The surface covered by this nanobody lies on ParE, a plasmid stabilization system protein from Bacteroidales. It consists of a short strand and neighboring helices, where aromatic and aliphatic side chains sit among acidic ones. All structures and outcomes here were computed, so experiments might show different effects on binding.

Target sequence: MKIKFLIAAEEHLEDIYNSIAGTNEHAAVRLYNDFLDEIDRLRDFPLMAAVEPVLINEPQIFRGLIVKHNYKVIYYIKGDTVYIAAIWDCRQDPKTNRKKIK

Starting nanobody: QVQLQESGGGLVQPGGSLRLSCAASGRTFGLRIFSWFRQAPGKEREFVATADFARGSTFYADSVQGRFTVSRDNAKNTVYLQMNSLKPEDTAVYYCAIKRNEYFPDNGEYWGQGTQVTVSS

Predicted complex (target, then binder):
Amino acid sequence: MKIKFLIAAEEHLEDIYNSIAGTNEHAAVRLYNDFLDEIDRLRDFPLMAAVEPVLINEPQIFRGLIVKHNYKVIYYIKGDTVYIAAIWDCRQDPKTNRKKIK
Amino acid sequence: QVQLQESGGGLVQPGGSLRLSCAASGRTFGLRIFSWFRQAPGKEREFVATADFARGSTFYADSVQGRFTVSRDNAKNTVYLQMNSLKPEDTAVYYCAIKRNEYFPDNGEYWGQGTQVTVSS
């Protein structure tokens, strides 16, 4: 499978990175690498994450890959490509997280 | 924009060593592949070495295998080229180049201005 970030998902991950890098760049770099290590697994196992119940009524079938306990990578599959659509912080209100899907 | 600053070039005798640095600054999020290229006078630019940030792997051109080592400092967005057992044919301007991760929509390539390495008696 190919992997592609939608622009919004890249911005979500960059915002998380920058929020940490201001005080601890080593930790920000490690978290970034942890995200990409888990996302890389979707190349071989695109169905590994469960369908996201919060998005059941959306036109796409969204799946949520949990990363580092507190984050969820929201993705869907189209053709030979896994599209990374958003990064949710699971500690935030579900309505706020839903707004990150476009 | 990403800005690249190479350093560490100079004049060295055959058999000597130099360590080149490539420091990235600006928007450094998502940088993945740091590569070294070189260009001797009158020749085309040639690949020397690469470091893949995400996978922790390195690759070398046959002409430098076993003599050159790429390393990186992810915390500083800095890549190093350790050049040992230098030969006159290693004389060139050395360039670093950086690619963003191919998963991102903006996965452009950035180049430094180069640093001169001269190996002569």
């Amino acid at each position: 499978m190919k992997i592609k970030f939608l622009i919004a998902a890249e911005e979500h991950l960059e915002d998380i990175y920058n929020s940490i890098a201001g005080t601890n760049e080593h930790a920000a770099v490690r978290l970034y690498n942890d995200f990409l290590d888990e996302i890389d697994r979707l190349r071989d196992f695109p169905l590994m994450a469960a369908v996201e119940p919060v998005l059941i009524n959306e036109p796409q079938i969204f799946r949520g890959l949990i990363v580092k306990h507190n984050y969820k990578v929201i993705y869907y599959i189209k053709g030979d490509t896994v599209y990374i659509a958003a990064i949710w912080d699971c500690r935030q209100d579900p309505k706020t997280n839903r707004k990150k899907i476009k | 924009q990403v800005q690249l600053q190479e350093s560490g070039g100079g004049l060295v005798q055959p058999g000597g060593s130099l360590r080149l640095s490539c420091a990235a600054s600006g928007r450094t999020f998502g940088l993945r592949i740091f590569s070294w290229f070189r260009q001797a006078p009158g020749k085309e630019r040639e690949f020397v070495a690469t470091a893949d940030f995400a996978r922790g792997s390195t690759f070398y051109a046959d002409s430098v295998q076993g003599r050159f080592t790429v390393s990186r400092d992810n915390a500083k967005n800095t890549v190093y080229l350790q050049m040992n057992s230098l030969k006159p044919e290693d004389t060139a301007v050395y360039y670093c180049a950086i690619k963003r991760n191919e998963y991102f929509p903006d996965n452009g390539e950035y180049w430094g201005q180069g640093t001169q390495v001269t190996v002569s008696s």

Residues are numbered sequentially along each chain, not by an antibody scheme, and every swap was made in the binder. Initially, the binder's CDR3 loop laid Tyr103, Phe104 and Pro105 around target Phe5, while Arg100 formed a salt bridge with target Glu10. In CDR1, Arg27 and Phe29 met the helical part of the site. Each round was compared with the working design, the best one so far.

## Round 1

Gly30 to Lys, Arg55 to Trp, Pro105 to Tyr and Asp106 to Glu sharply decreased predicted affinity. Pro105 had rested against target Phe5, Ile7 and Glu10, whereas the other three only grazed the surface. The variant could not be placed reliably. A bulky tyrosine may fit poorly where the compact proline sat, but no swap could be blamed individually.

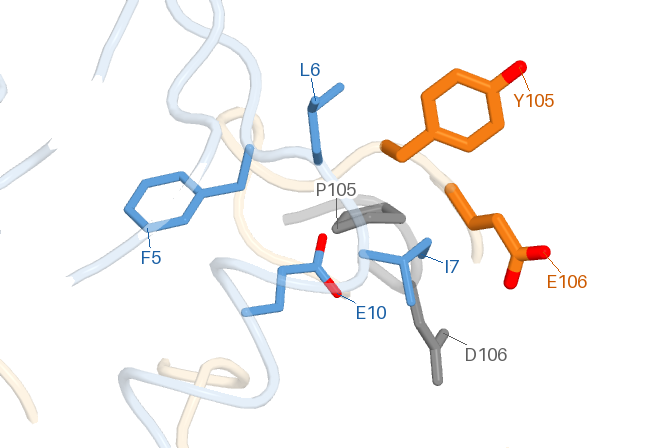
Pro105 to Tyr and Asp106 to Glu near target Phe5, Leu6, Ile7 and Glu10, with old side chains gray, new ones orange and target residues blue. Here and below, any dashes link polar atoms that lie close in one sampled model; some don't hold up in repeat predictions, and the text doesn't count them.

## Round 2

Arg27 to Tyr, alone, was expected to hurt binding. The arginine had formed salt bridges with target Glu10 and Glu14, which a neutral tyrosine cannot do. No dependable binding arrangement emerged, suggesting that the starting pose relied on this positive charge.

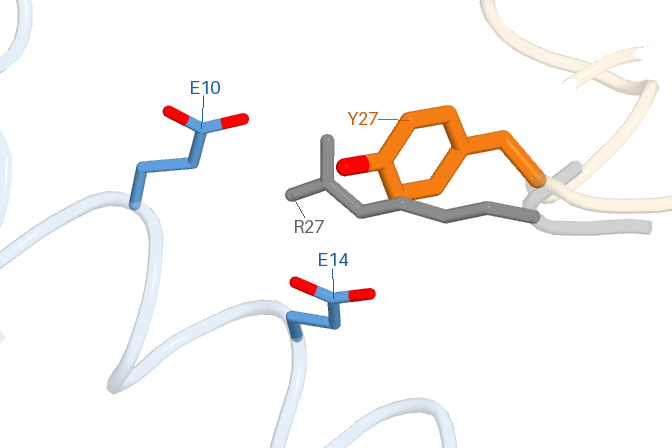
Arg27 to Tyr, laid onto the earlier pose, beside target Glu10 and Glu14.

## Round 3

With Arg27 to Val, Phe29 to Asn, Arg100 to Lys and Phe104 to Met, predicted affinity decreased steeply. Phe29 had lain against target Leu13, Glu14, Tyr17 and Tyr32, and Phe104 against target Phe5, Glu10 and Tyr32. Losing both rings along with the charge of Arg27 plausibly explains the uncertain pose, though the swaps could not be separated.

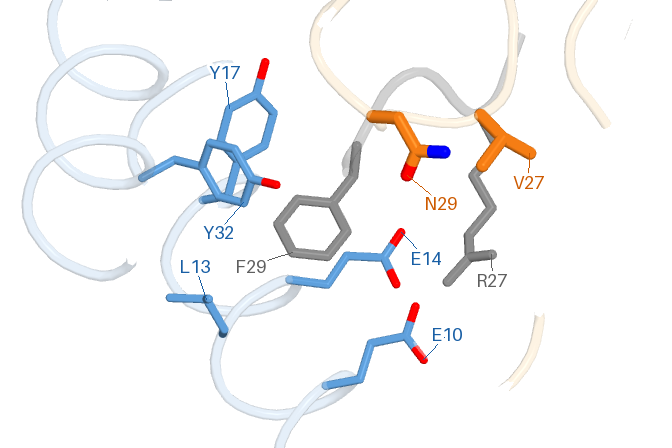
Phe29 to Asn and Arg27 to Val, laid onto the earlier pose, with target Glu10, Leu13, Glu14, Tyr17 and Tyr32.

## Round 4

Phe29 to Pro, Gly30 to His, Arg100 to Gly and Phe104 to Tyr were together expected to hurt badly. Glycine could not replace the salt bridge to target Glu10, proline removed an aromatic contact from CDR1, and tyrosine brought a hydroxyl toward largely nonpolar neighbors. Any of these might have left the complex as ill defined as it was.

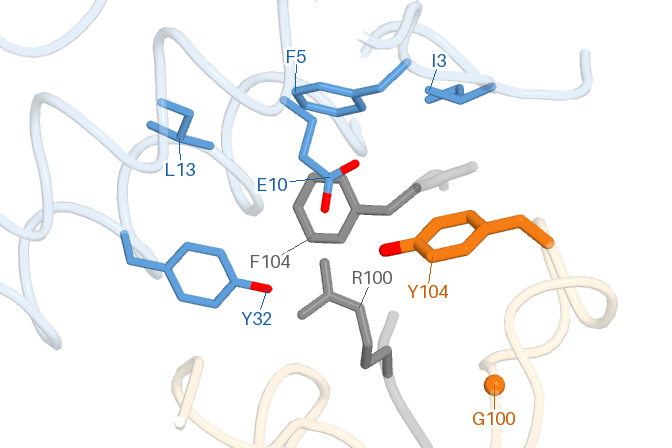
Phe104 to Tyr and Arg100 to Gly, laid onto the earlier pose, near target Phe5, Glu10, Leu13 and Tyr32.

## Round 5

Combining Phe53 to Pro, Arg100 to Met, Asn101 to Lys and Pro105 to Tyr caused a large decrease in predicted affinity. Phe53 had made no lasting contact, and Asn101 had only brushed target Tyr32 and Leu36. The lost charge beside target Glu10 and the larger ring at binder position 105 were likelier causes, but no trustworthy pose was available to check.

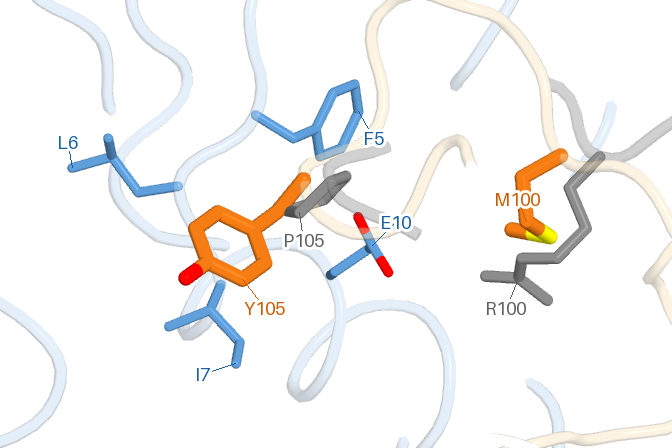
Pro105 to Tyr and Arg100 to Met beside target Phe5, Leu6, Ile7 and Glu10.

## Round 6

Arg55 to Ala, in CDR2, left predicted affinity essentially unchanged. The arginine had only skimmed target Asp40, and alanine made no persistent contact. Elsewhere, Phe29 gained contact with target Glu10, and Phe104 with target Leu13. A positive charge merely near an acid apparently contributed little, and the starting sequence remained the working design.

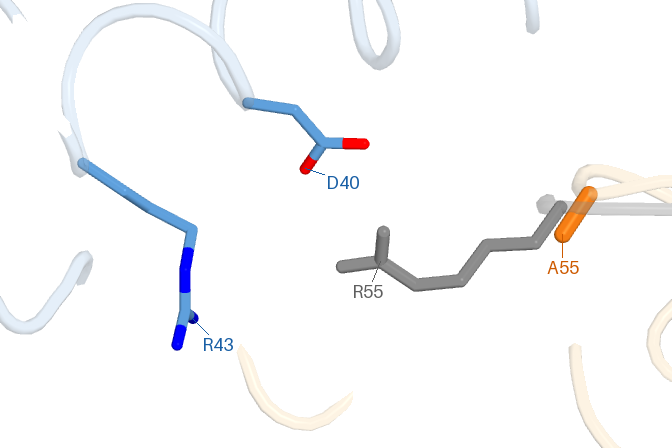
Arg55 to Ala near target Asp40 and Arg43.

## Round 7

Arg27 to Gly, Arg100 to Leu, Phe104 to Glu and Asp106 to Pro were expected to hurt greatly. Both arginines that had paired with target Glu10 were gone, and a carboxylate replaced the ring beside that same acid. Lost attraction and added repulsion could account for the absence of a credible pose.

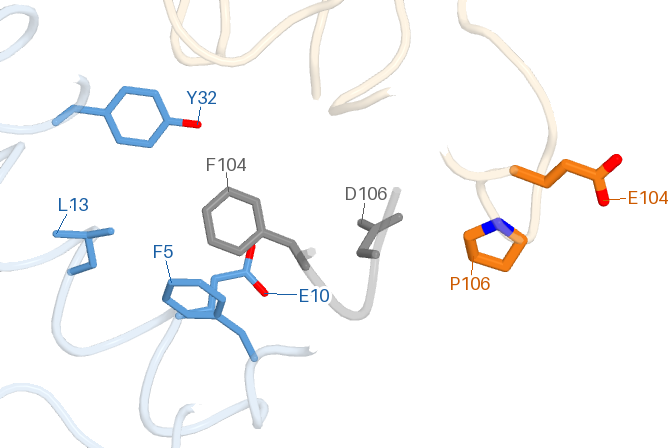
Phe104 to Glu and Asp106 to Pro, laid onto the earlier pose, with target Phe5, Glu10, Leu13 and Tyr32.

## Round 8

Predicted affinity decreased with the single swap Phe104 to Leu. Leucine kept the hydrophobic character, yet the binder's placement became uncertain. The contact with target Phe5, Glu10 and Tyr32 therefore seemed to need the size or flat shape of the phenyl ring.

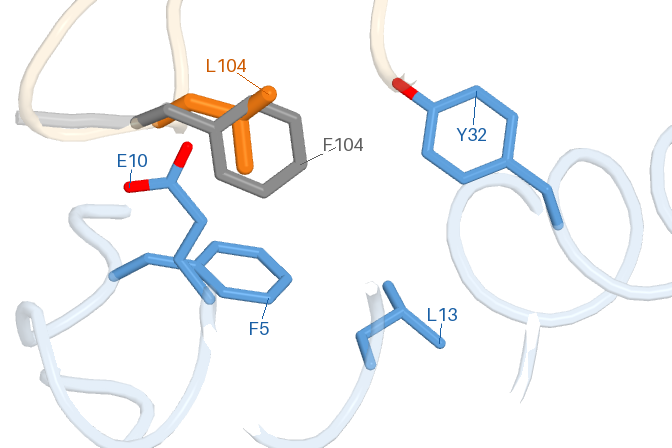
Phe104 to Leu among target Phe5, Glu10, Leu13 and Tyr32.

## Round 9

Phe53 to Trp, Tyr103 to Val, Phe104 to Lys and Pro105 to Leu brought a steep decrease in predicted affinity. Tyr103 had lain against target Ile3, Phe5 and Asp40, hydrogen bonding to Asp40 and pairing backbone to backbone with Phe5. Replacing it and the next two residues probably dismantled the CDR3 contact patch, and no clear pose remained.

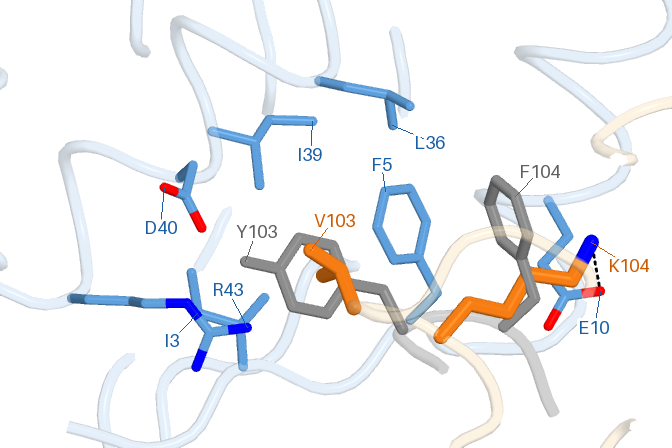
Tyr103 to Val and Phe104 to Lys near target Ile3, Phe5, Glu10 and Asp40.

## Round 10

Gly30 to Leu, Phe34 to Tyr, Lys99 to Arg and Asp106 to Asn were expected to hurt. Gly30 and Asp106 had made only glancing contact with target Tyr32 and Glu10, respectively, and the other two had no consistent partner. These contacts did not explain why the pose became unreliable.

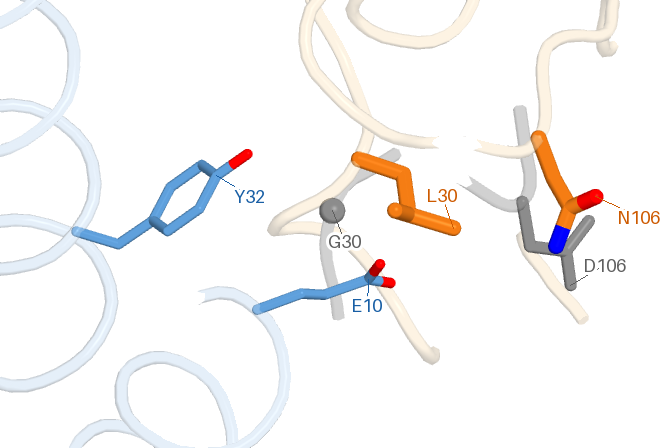
Gly30 to Leu and Asp106 to Asn with target Glu10 and Tyr32.

## Round 11

Tyr103 to Ile decreased predicted affinity. Isoleucine could in principle keep the backbone hydrogen bond with target Phe5, but it has neither an aromatic ring nor a polar group for target Asp40. The poorly defined complex suggested that backbone pairing and hydrophobicity were not enough.

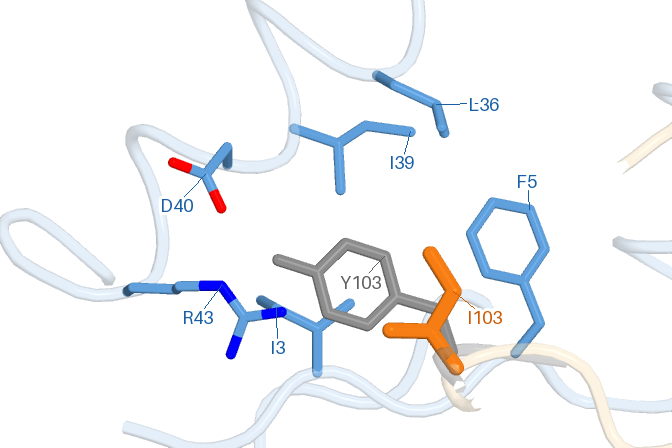
Tyr103 to Ile near target Ile3, Phe5, Ile39 and Asp40.

## Round 12

Phe29 to Arg, Asn101 to Leu, Tyr103 to Asp and Pro105 to His were expected to hurt severely. Charged groups replaced aromatic rings in both CDR1 and CDR3, and the new aspartate would have faced target Asp40. Both changes could have been costly, although the modelled placement was too doubtful to tell.

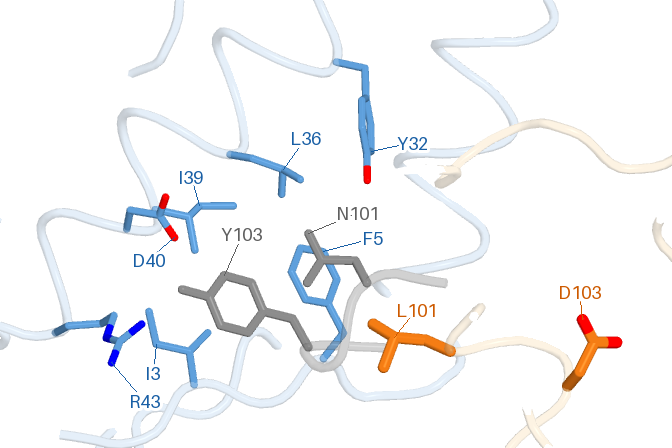
Tyr103 to Asp and Asn101 to Leu, laid onto the earlier pose, near target Phe5, Tyr32, Leu36 and Asp40.

## Round 13

After Arg55 to Gln, Arg100 to Lys, Asn101 to Phe and Tyr103 to Leu, predicted affinity decreased markedly, and the binder found no convincing position. Like isoleucine, leucine at position 103 could not offer a side-chain hydrogen bond to target Asp40. That was a plausible contributor, but the other swaps may also have mattered.

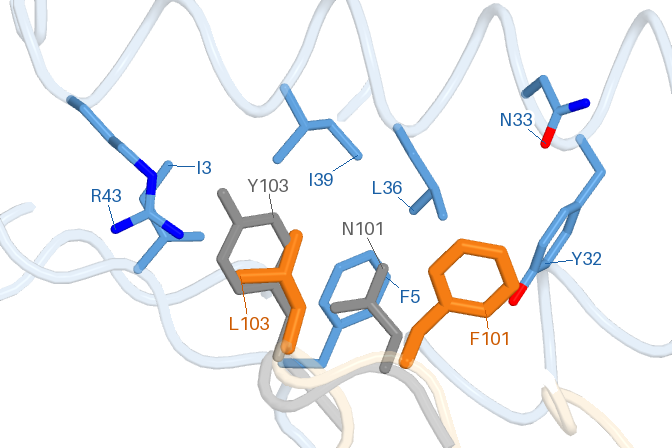
Tyr103 to Leu and Asn101 to Phe with target Ile3, Phe5, Tyr32 and Leu36.

## Round 14

Tyr103 to Phe was expected to hurt. This swap kept the ring and removed only the hydroxyl, yet the pose still became uncertain. The hydrogen bond to target Asp40 thus appeared important, consistent with every other replacement tried at this position.

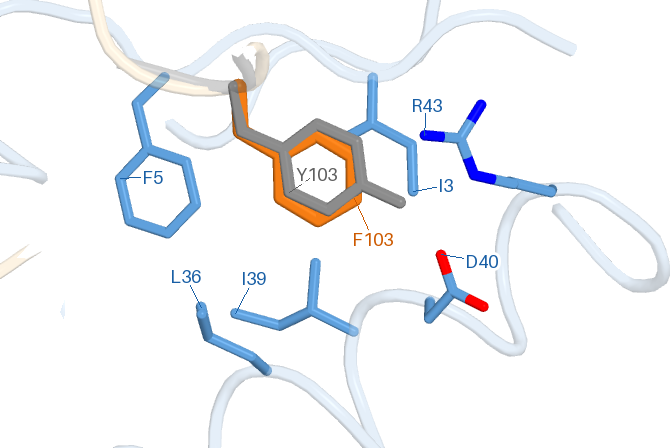
Tyr103 to Phe beside target Ile3, Phe5, Ile39 and Asp40.

## Round 15

Thr28 to Asn, Gly30 to Val, Arg55 to Ala and Lys99 to Arg together increased predicted affinity, and all four entered the working design. The new contacts at these positions were light: Asn28 with target Glu14 and Asn18, Val30 with target Tyr17, and Ala55 with target Asn33. Arg99, like the lysine, had no lasting partner.

The pose also shifted. Binder Leu31 and Ala54 settled against target Tyr32, and Tyr103 reached target Arg43, while Arg27 lost its salt bridge to target Glu10 and Phe29 left target Leu13 and Glu14. The gain may have come from this reseating. Arg55 to Ala had been neutral alone, and no single swap could be credited.

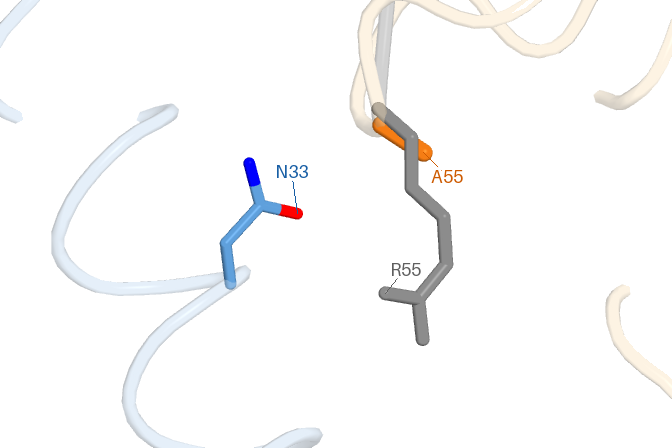
Arg55 to Ala near target Asn33, with the old binder laid onto the new pose.

## Round 16

Leu31 to Ala produced a large decrease in predicted affinity. In the shifted pose, this CDR1 leucine had nestled against target Glu14, Tyr17 and Tyr32. A methyl group was probably too short to fill that space, and the variant had no well-defined pose, so the leucine stayed.

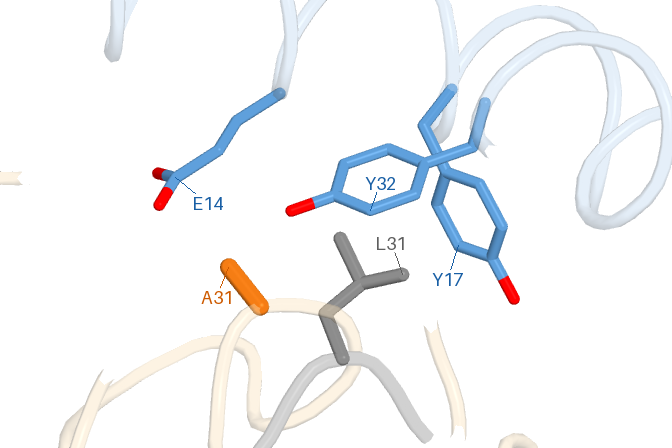
Leu31 to Ala among target Glu14, Tyr17 and Tyr32.

## Round 17

Arg100 to Lys was expected to help and was carried forward. Lysine preserved the salt bridge to target Glu10, while Val30 gained contact with target Glu14. The smaller charged group may have let the loops settle more closely. The same swap had appeared in rounds 3 and 13, but on the starting sequence and among changes that could have masked its effect.

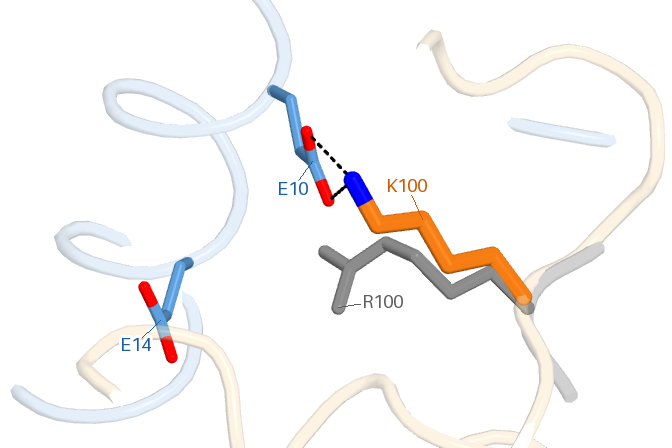
Arg100 to Lys beside target Glu10 and Glu14.

## Round 18

Arg32 to Asp, in the binder's CDR1, increased predicted affinity and was kept. Neither side chain made sustained contact with the target, but framework residue Asn74 gained a hydrogen bond to target Asn18. The effect was presumably indirect, and the contacts did not reveal how reversing the charge produced it.

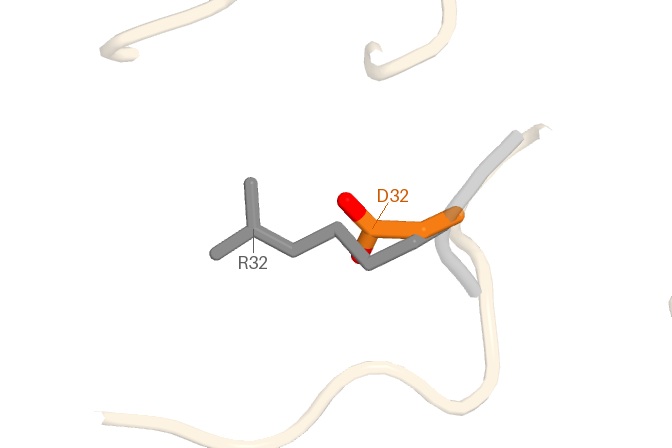
Arg32 to Asp, with no target residue close enough to be drawn.

## What the target favors

The best design overall carried Thr28 to Asn, Gly30 to Val, Arg32 to Asp, Arg55 to Ala, Lys99 to Arg and Arg100 to Lys. Its predicted affinity was far higher than at the start, and its interface was modelled with confidence.

Final nanobody: QVQLQESGGGLVQPGGSLRLSCAASGRNFVLDIFSWFRQAPGKEREFVATADFAAGSTFYADSVQGRFTVSRDNAKNTVYLQMNSLKPEDTAVYYCAIRKNEYFPDNGEYWGQGTQVTVSS

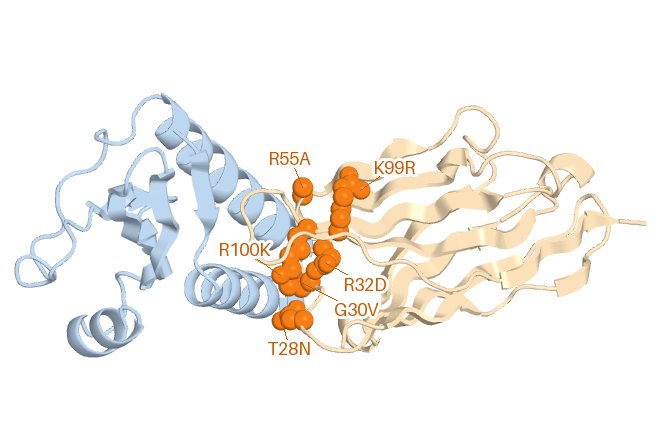
The whole final complex, with the target pale blue, the binder pale orange and side chains that differ from the start as orange spheres.

Along the target's strand, the predictions favored an intact trio in CDR3. Tyr103 supplied a ring against target Ile3, Phe5 and Ile39, a backbone hydrogen bond with Phe5 and a hydrogen bond to Asp40. Phe104 covered target Phe5, Glu10 and Leu13, and was preferred to leucine. Pro105 fitted against target Phe5, Ile7 and Glu10, though it was never varied alone. Target Glu10 was best met by a positive charge at binder position 100, with lysine preferred in the shifted pose.

On the helices, the predictions favored a substantial hydrophobic side chain at binder position 31, where leucine contacted target Leu13, Glu14, Tyr17 and Tyr32. Val30 and Ala54 added compact nonpolar contacts around it, while the Ala55 backbone and Asn74 hydrogen bonded to target Asn33 and Asn18, respectively. Arg27 had mattered in the starting pose but was not among the main final contacts.

The changes to avoid, by these predictions, were shortening Leu31, removing the hydroxyl of Tyr103 or the ring of Phe104, and replacing several of the main contact residues at once.